# Reading a nanobody's interface with CutA1

The surface in front of us belongs to the divalent ion tolerance protein CutA1. The patch our nanobody covers is mostly helical, with a little loop at its edges, and it mixes isoleucine and alanine with charged and polar side chains. Every structure and every change in binding we discuss is computed rather than measured.

The target sequence: MKNISLLYTTTPTYEDAYRISNILLENKLIACANIFSNITSVYVWEDEIHNNTECAIILKTTNDLVQHATNKIQAIHPYDTPAIITIDPTNANDKFIQWVNDCTAL

The starting nanobody: QVQLQESGGGLVQPGGSLRLSCAASGFTFSTNDMYWVRQAPEKGLEWVSTILARRGTTYYKESVKGRFTVSRDNAKNTLYLQMNSLKPEDAAQYYCATDSDDDSGEPLNYRGQGTQVTVSS

A model of the two together, with the target as the first chain:
């Protein structure tokens, strides 16, 4: 039973977030995704603070699938240079870990 | 060996239409998700559209939604992209793509030679 990892990325629209999630689910690269609509991204550009509305996704998978899932997200992402960040949890409950392993088993 | 061969590109005026085709061989077409990607000069590859093997669900880049239609004919091992209301920003080399089964390969690593779409008045 493999440890789990989270992947974090942002997309401009909900439709992009859902598409990425569905493709990775269909390919058994993730067990599930949480999509957070209407996030505000705040950043500095040209010495001024700017913002825009996006979606964020947390994708849940096994740690051995992280690279494959990352490469897939990059290939189908609507941004040229997307953020795709791995988050390694210190712990998760055993039943959830087993479920993630079952969902991503070939 | 996997082969993908795109065709149907050409020169068209803004507002015009083209239909791209992609002939596929060397893999089980009916079970593979298929993708259209494009590349303008000095740009990276840009995802355009996806059609899933299961259920035939289609997805589109926001800028082409409502103008482009992806479809597949599993009996002919052919992927299509109907492009309507073409704009200058749609001009690019268009590729069809699919995933290899190989763990060492990059996703969407099977692509054809591409077909050129040029939009000018």

Residues are numbered sequentially along each chain, without an antibody numbering scheme. At the start, the binder's CDR2 loop faces target R19, N22, I23 and E26, while CDR3 faces target N71, K72 and A75. Between them, CDR1 reaches target K72 and I76, and the binder's framework W47 rests on target R19 and I76. Each round makes one replacement in the current lead, the best design so far, and is judged against it.

## The three loops and the helical face

How does D99→A, in CDR3, alter the way the binder recognises the target? Predicted recognition worsens. Binder D99 forms a salt bridge with target K72, whereas alanine, short and uncharged, holds no lasting contact. Over in CDR2, T50 also loses its packing on target I23, and Y59 its hydrogen bond to target N22, so the charge pair may help seat the whole binder. We keep D99.

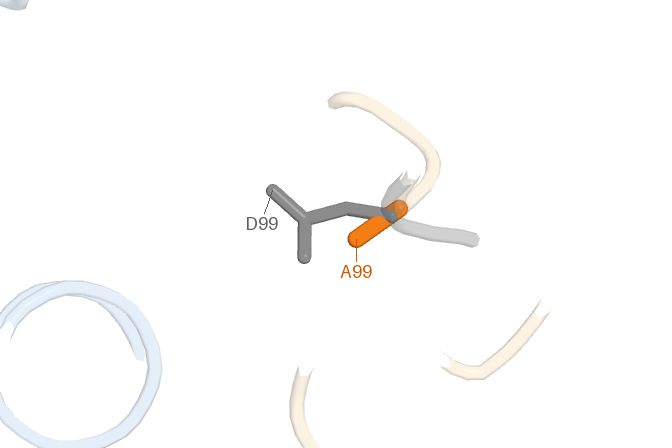
D99→A, with the old binder laid onto the new pose, the old side chain gray and the new one orange; target residues, blue in these close-ups, are too distant to appear here. Throughout, dashed lines are the polar contacts of just the one model drawn; the description keeps to bonds found in a majority of the models.

Can you tell me whether Y59→D, in CDR2, is expected to keep, gain or lose binding? It is likely to lose a great deal. The tyrosine lies against target R19 and I23 and hydrogen-bonds to target N22. Aspartate might seem a good partner for that arginine, but the variant cannot be placed reliably on the target. Presumably a small charged group is a poor substitute for a broad ring beside isoleucine.

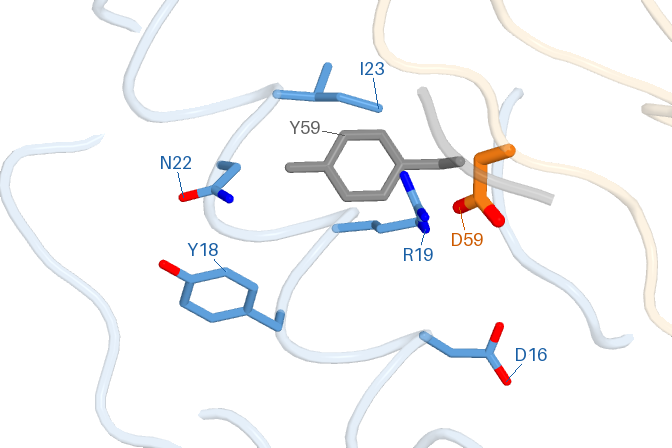
Y59→D, with target D16, Y18, R19, N22 and I23.

Does T31→I, in CDR1, weaken the interaction? No, the modelled interaction is essentially unaffected. Neither threonine nor isoleucine stays in touch with the target, so the added hydrophobic surface apparently has nothing to bury itself against. The replacement is not carried forward.

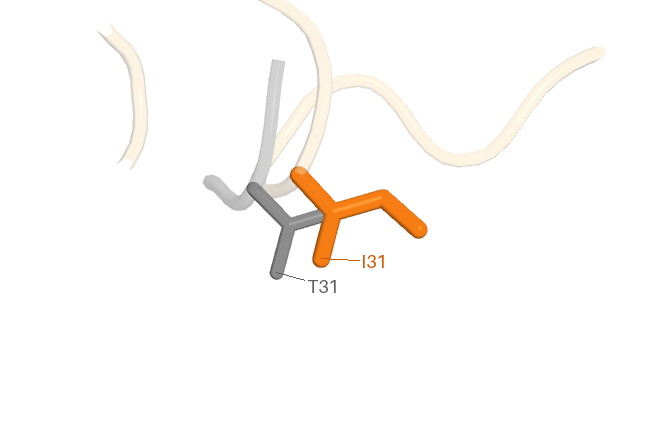
T31→I, with no target residue near enough to draw.

If we introduce Y35→A, also in CDR1, should we expect the binder to improve? No, expect a steep decline. Binder Y35 does two jobs, hydrogen-bonding to target K72 and resting against target I76. Alanine has neither the hydroxyl nor the ring, and no trustworthy bound arrangement emerges, which suggests that this tyrosine is an anchor.

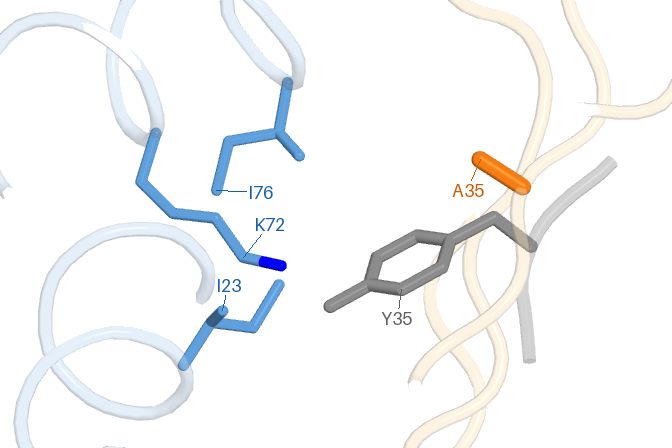
Y35→A, with target I23, K72 and I76.

Where would you place D99→Y in CDR3: affinity-enhancing, affinity-reducing or affinity-neutral? It is predicted to be strongly affinity-reducing. The salt bridge to target K72 needs a negative charge that tyrosine lacks, and the binder's placement becomes uncertain. Since alanine costs less here, we may infer that the ring adds crowding to the loss of charge.

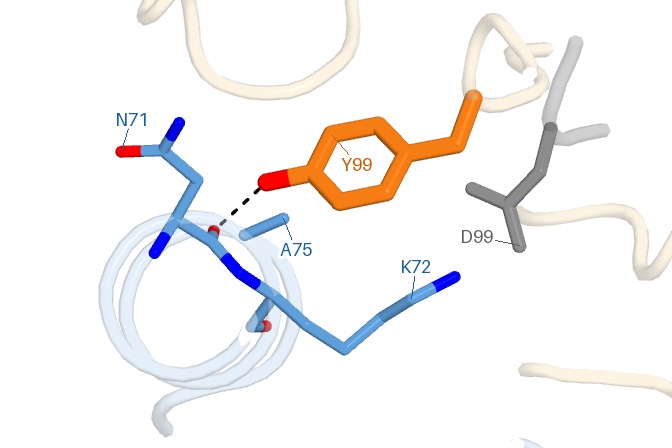
D99→Y, with target N71, K72 and A75.

Should L108→F, further along CDR3, be avoided? Yes, computed binding drops. Leucine sits against target A75, and so does phenylalanine, so the contacts do not explain the decline. A larger hydrophobic side chain is evidently no automatic gain beside this small alanine. The starting design remains the current lead.

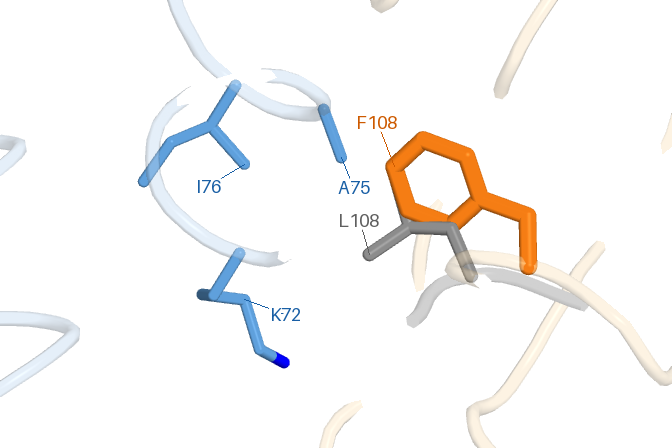
L108→F, with target K72, A75 and I76.

What does L52→H, in CDR2, do to recognition of the target? Recognition is predicted to worsen sharply. Binder L52 only grazes target N22, I23 and E26, yet with histidine there is no dependable model of the complex. Perhaps a rigid ring cannot fit the space that leucine occupies. Light contact does not always mean that a position is free to change.

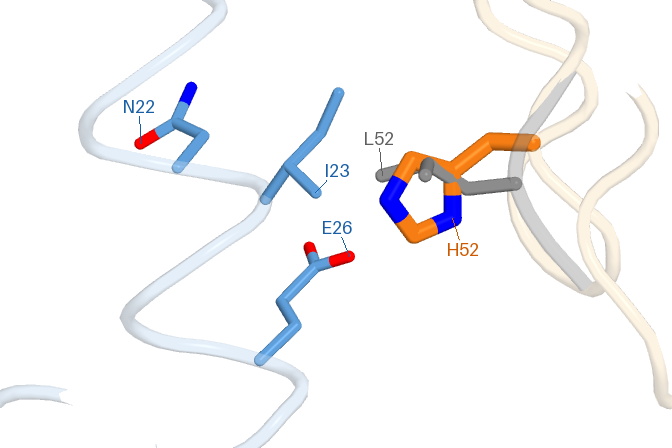
L52→H, with target N22, I23 and E26.

Would you expect Y35→V, back in CDR1, to keep, gain or lose binding? It is likely to lose binding. Valine makes no persistent contact, giving up both the hydrogen bond to target K72 and the packing on target I76. The penalty is milder than with alanine, but being hydrophobic seems insufficient without tyrosine's reach.

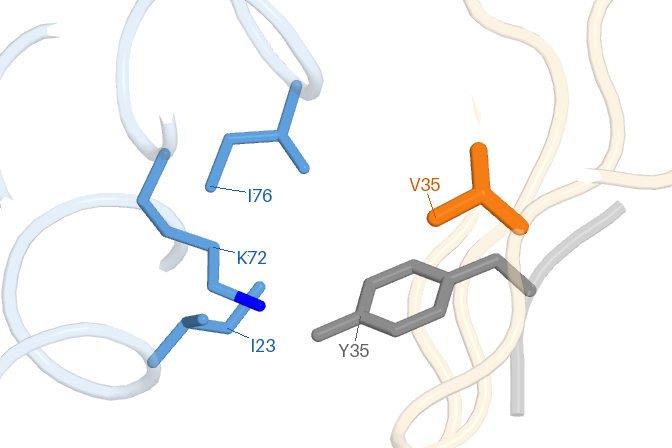
Y35→V, with target I23, K72 and I76.

Does D101→E, in CDR3, weaken the hold on the target? No, the predicted interaction stays about the same. The replacement keeps the negative charge and lengthens the side chain by one carbon, and in this design neither acid settles against the target. We continue with the starting sequence.

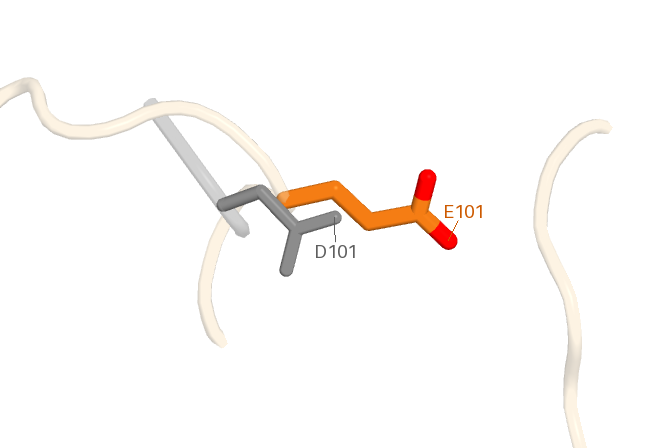
D101→E, with no target residue close enough to show.

## CDR2 near target E26, and CDR1 near target K72

If we introduce T57→S in CDR2, should we expect an improvement? Yes, a large improvement is expected. Threonine has no stable contact here, while serine hydrogen-bonds to target E26. Binder Y59 also gains a hydrogen bond to E26 and gives up the one to target N22, and binder T50 loses its packing on target I23.

Serine and threonine both carry a hydroxyl, a good donor for a carboxylate. They differ by a methyl group, and removing it plausibly lets the hydroxyl turn toward the glutamate. This variant becomes the current lead.

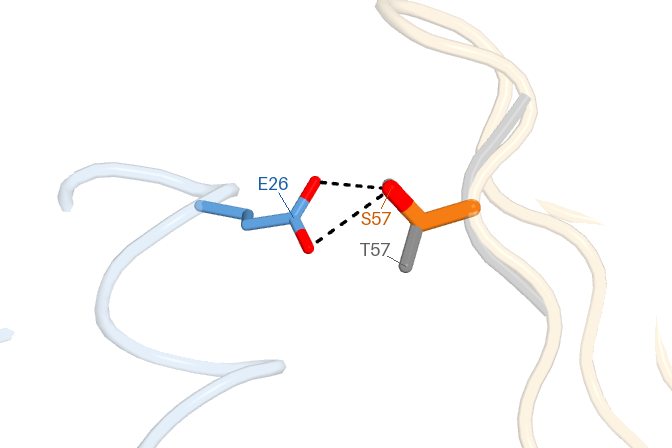
T57→S beside target E26, with the old binder laid onto the new pose.

Is Y35→R, in CDR1 of this new lead, affinity-enhancing, affinity-reducing or affinity-neutral? It is computed to be heavily affinity-reducing. Arginine leans on target A75 in place of tyrosine's contacts with target K72 and I76, and binder P107 comes away from target N71 and A75. Length alone is therefore no substitute for the ring, and a positive charge near the target's lysine probably adds to the trouble.

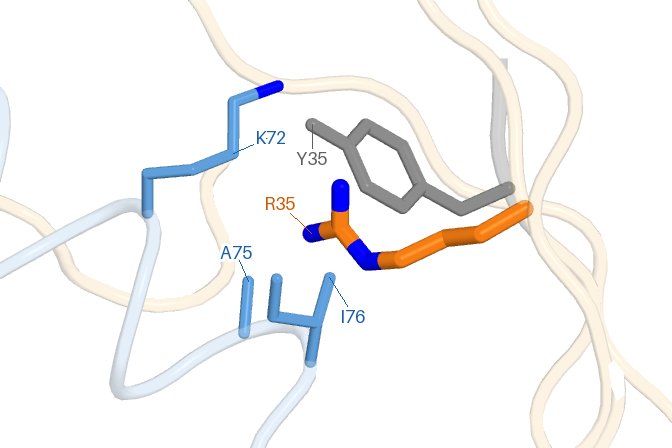
Y35→R, with target K72, A75 and I76.

Should we avoid S57→K in CDR2? Yes, predicted binding falls. You might imagine a salt bridge with target E26, but lysine finds no steady partner. The serine's hydrogen bond to E26 disappears, along with the one from binder Y59. Taken with threonine, this suggests that the site rewards a small, precisely placed donor more than an opposite charge. S57 stays.

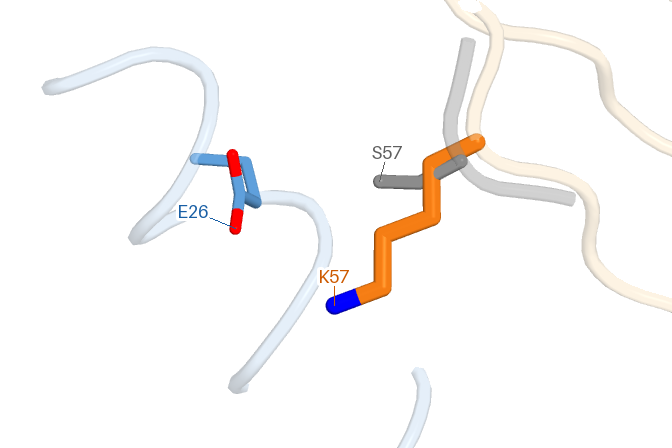
S57→K, with target E26.

## CDR3 along the helix around target N71

How does L108→K, in CDR3, change the way the binder recognises the target? Modelled recognition improves. Leucine rests on target A75, whereas lysine merely brushes target N71, so look at the rest of the interface. Binder Y35 now packs against target A75, binder D101 hydrogen-bonds to target H68, and binder P107 leaves target Q74 and A75 while picking up target Q67.

The benefit seems to be indirect. Lysine is comfortable in water and may let the loop settle differently, where leucine and phenylalanine both stay against the target's alanine. The current lead now carries T57→S/L108→K.

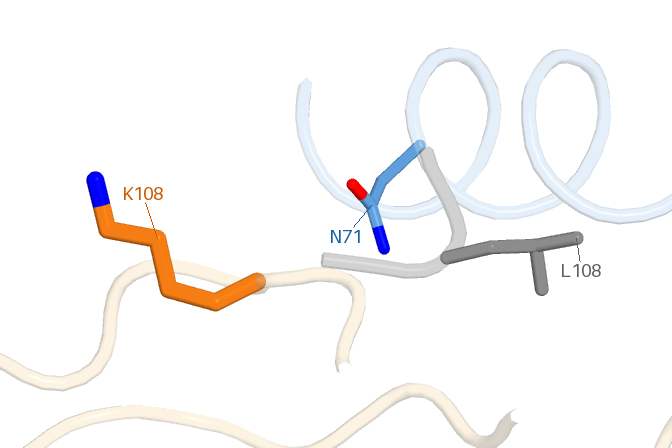
L108→K beside target N71, with the old binder laid onto the new pose.

Can you say whether N109→G, next door in CDR3, should keep, gain or lose binding? It is likely to lose binding by a wide margin. In the current lead, N109 hydrogen-bonds to target N71, and glycine offers no contact in its place. Binder D101 also loses its bond to target H68, and binder P107 lifts off target Q67 and N71. Glycine's flexible backbone may loosen the whole loop.

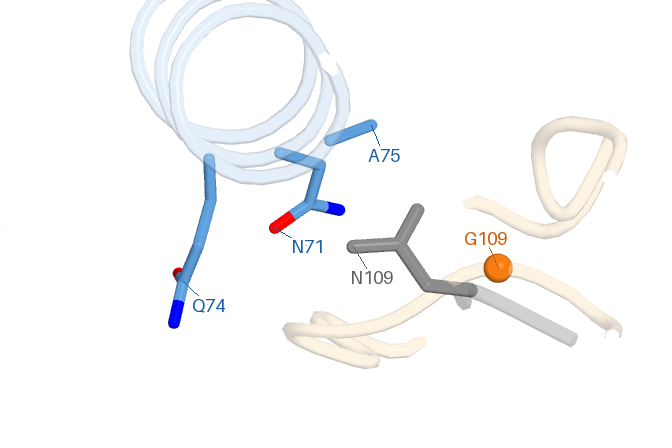
N109→G, with target N71, Q74 and A75.

Does E106→A, in the same loop, weaken the interaction? No, the computed interaction hardly changes. Glutamate and alanine both just skim target Q67, so the acid appears to contribute little. The current lead keeps E106.

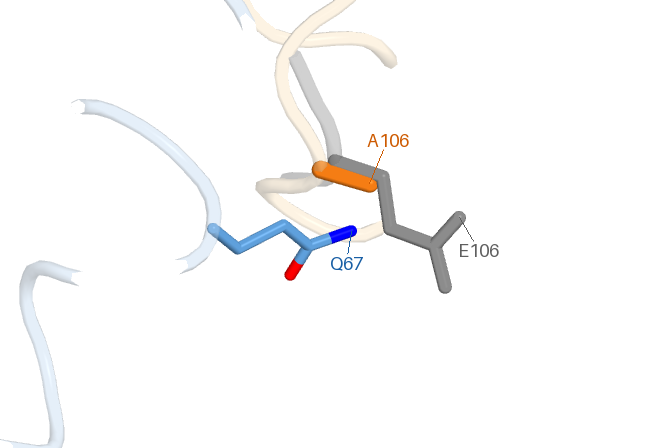
E106→A, with target Q67.

## CDR2 and CDR3 on either side of the patch

If we introduce L52→F in CDR2, should we expect a better binder? No, expect a large decline. In the current lead, L52 nestles against target I23 and E26, but the phenylalanine variant has no convincing position on the target. A polar ring and a nonpolar ring have now both fared badly here, which points toward shape as the likely constraint.

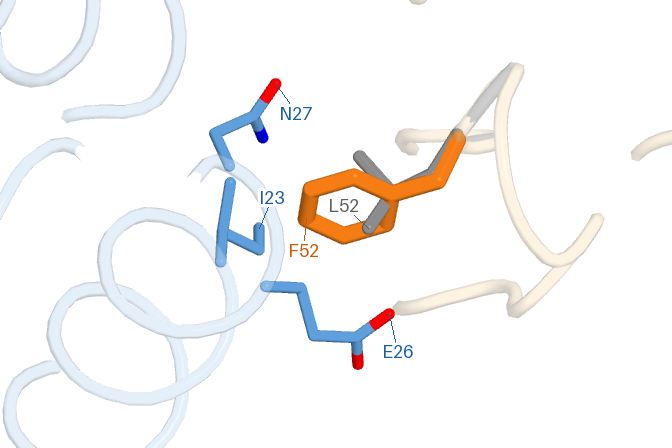
L52→F, laid onto the earlier design's pose, with target I23, E26 and N27.

How would you categorise N109→L in CDR3: affinity-enhancing, affinity-reducing or affinity-neutral? The prediction is affinity-neutral. Leucine trades the hydrogen bond to target N71 for packing on target A75. Binder D99 gains packing on target K72, while binder Y59 loses its packing on target N22 and its hydrogen bond to target E26. Gains and losses seem to cancel, and the contrast with glycine suggests that having a side chain on the helix matters more than this particular bond. We keep N109.

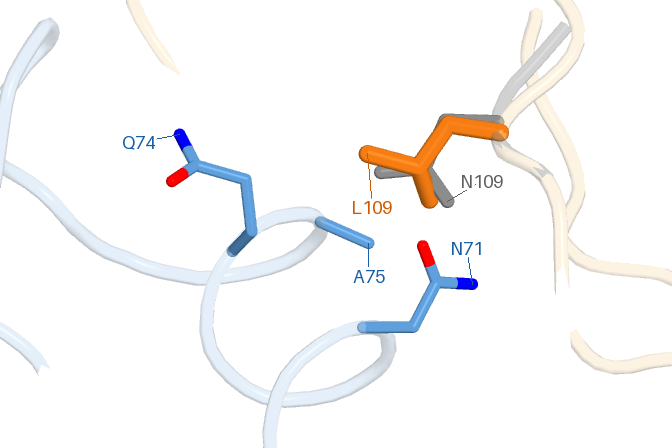
N109→L, with target N71, Q74 and A75.

## The interface as a whole

The best design overall is T57→S/L108→K. It is predicted to bind far better than the starting nanobody, and its interface is modelled with confidence.

Its sequence: QVQLQESGGGLVQPGGSLRLSCAASGFTFSTNDMYWVRQAPEKGLEWVSTILARRGSTYYKESVKGRFTVSRDNAKNTLYLQMNSLKPEDAAQYYCATDSDDDSGEPKNYRGQGTQVTVSS

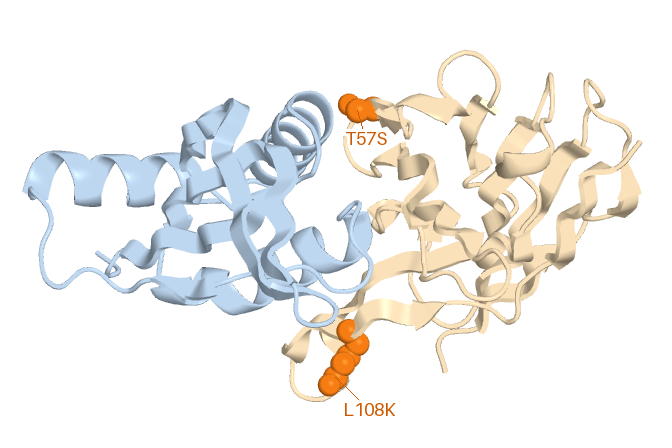
The whole final complex, with the target pale blue, the binder pale orange and the side chains changed by T57→S/L108→K as orange spheres.

So what does this target want from a binder? Around target K72, the predictions favor acids and a tyrosine. Binder D99 and D33 form salt bridges with that lysine, while binder Y35 hydrogen-bonds to it and covers target A75 and I76. Around target I23 and E26, they favor close packing with well-placed hydroxyls: leucine at binder position 52, serine at 57 and tyrosine at 59. Binder W47 lies on target R19 and I76, and binder T50 is back against target I23, though these two, like D33, are untested by replacement.

Along target Q67, H68 and N71, the contacts come from binder D101, P107 and N109. Here the predictions favor lysine over leucine or phenylalanine at binder position 108, and accept either asparagine or leucine at 109. The replacements tried at binder positions 31 and 106 make little difference, as does the one at 101, although that test precedes its contact with target H68.

In the binder, the predictions argue against giving up the tyrosine at 35 or 59, removing the acid at 99, putting a ring at 52, or placing lysine at 57 or glycine at 109. Both favored replacements also alter contacts made by other residues, so judge each change by what happens across the whole interface.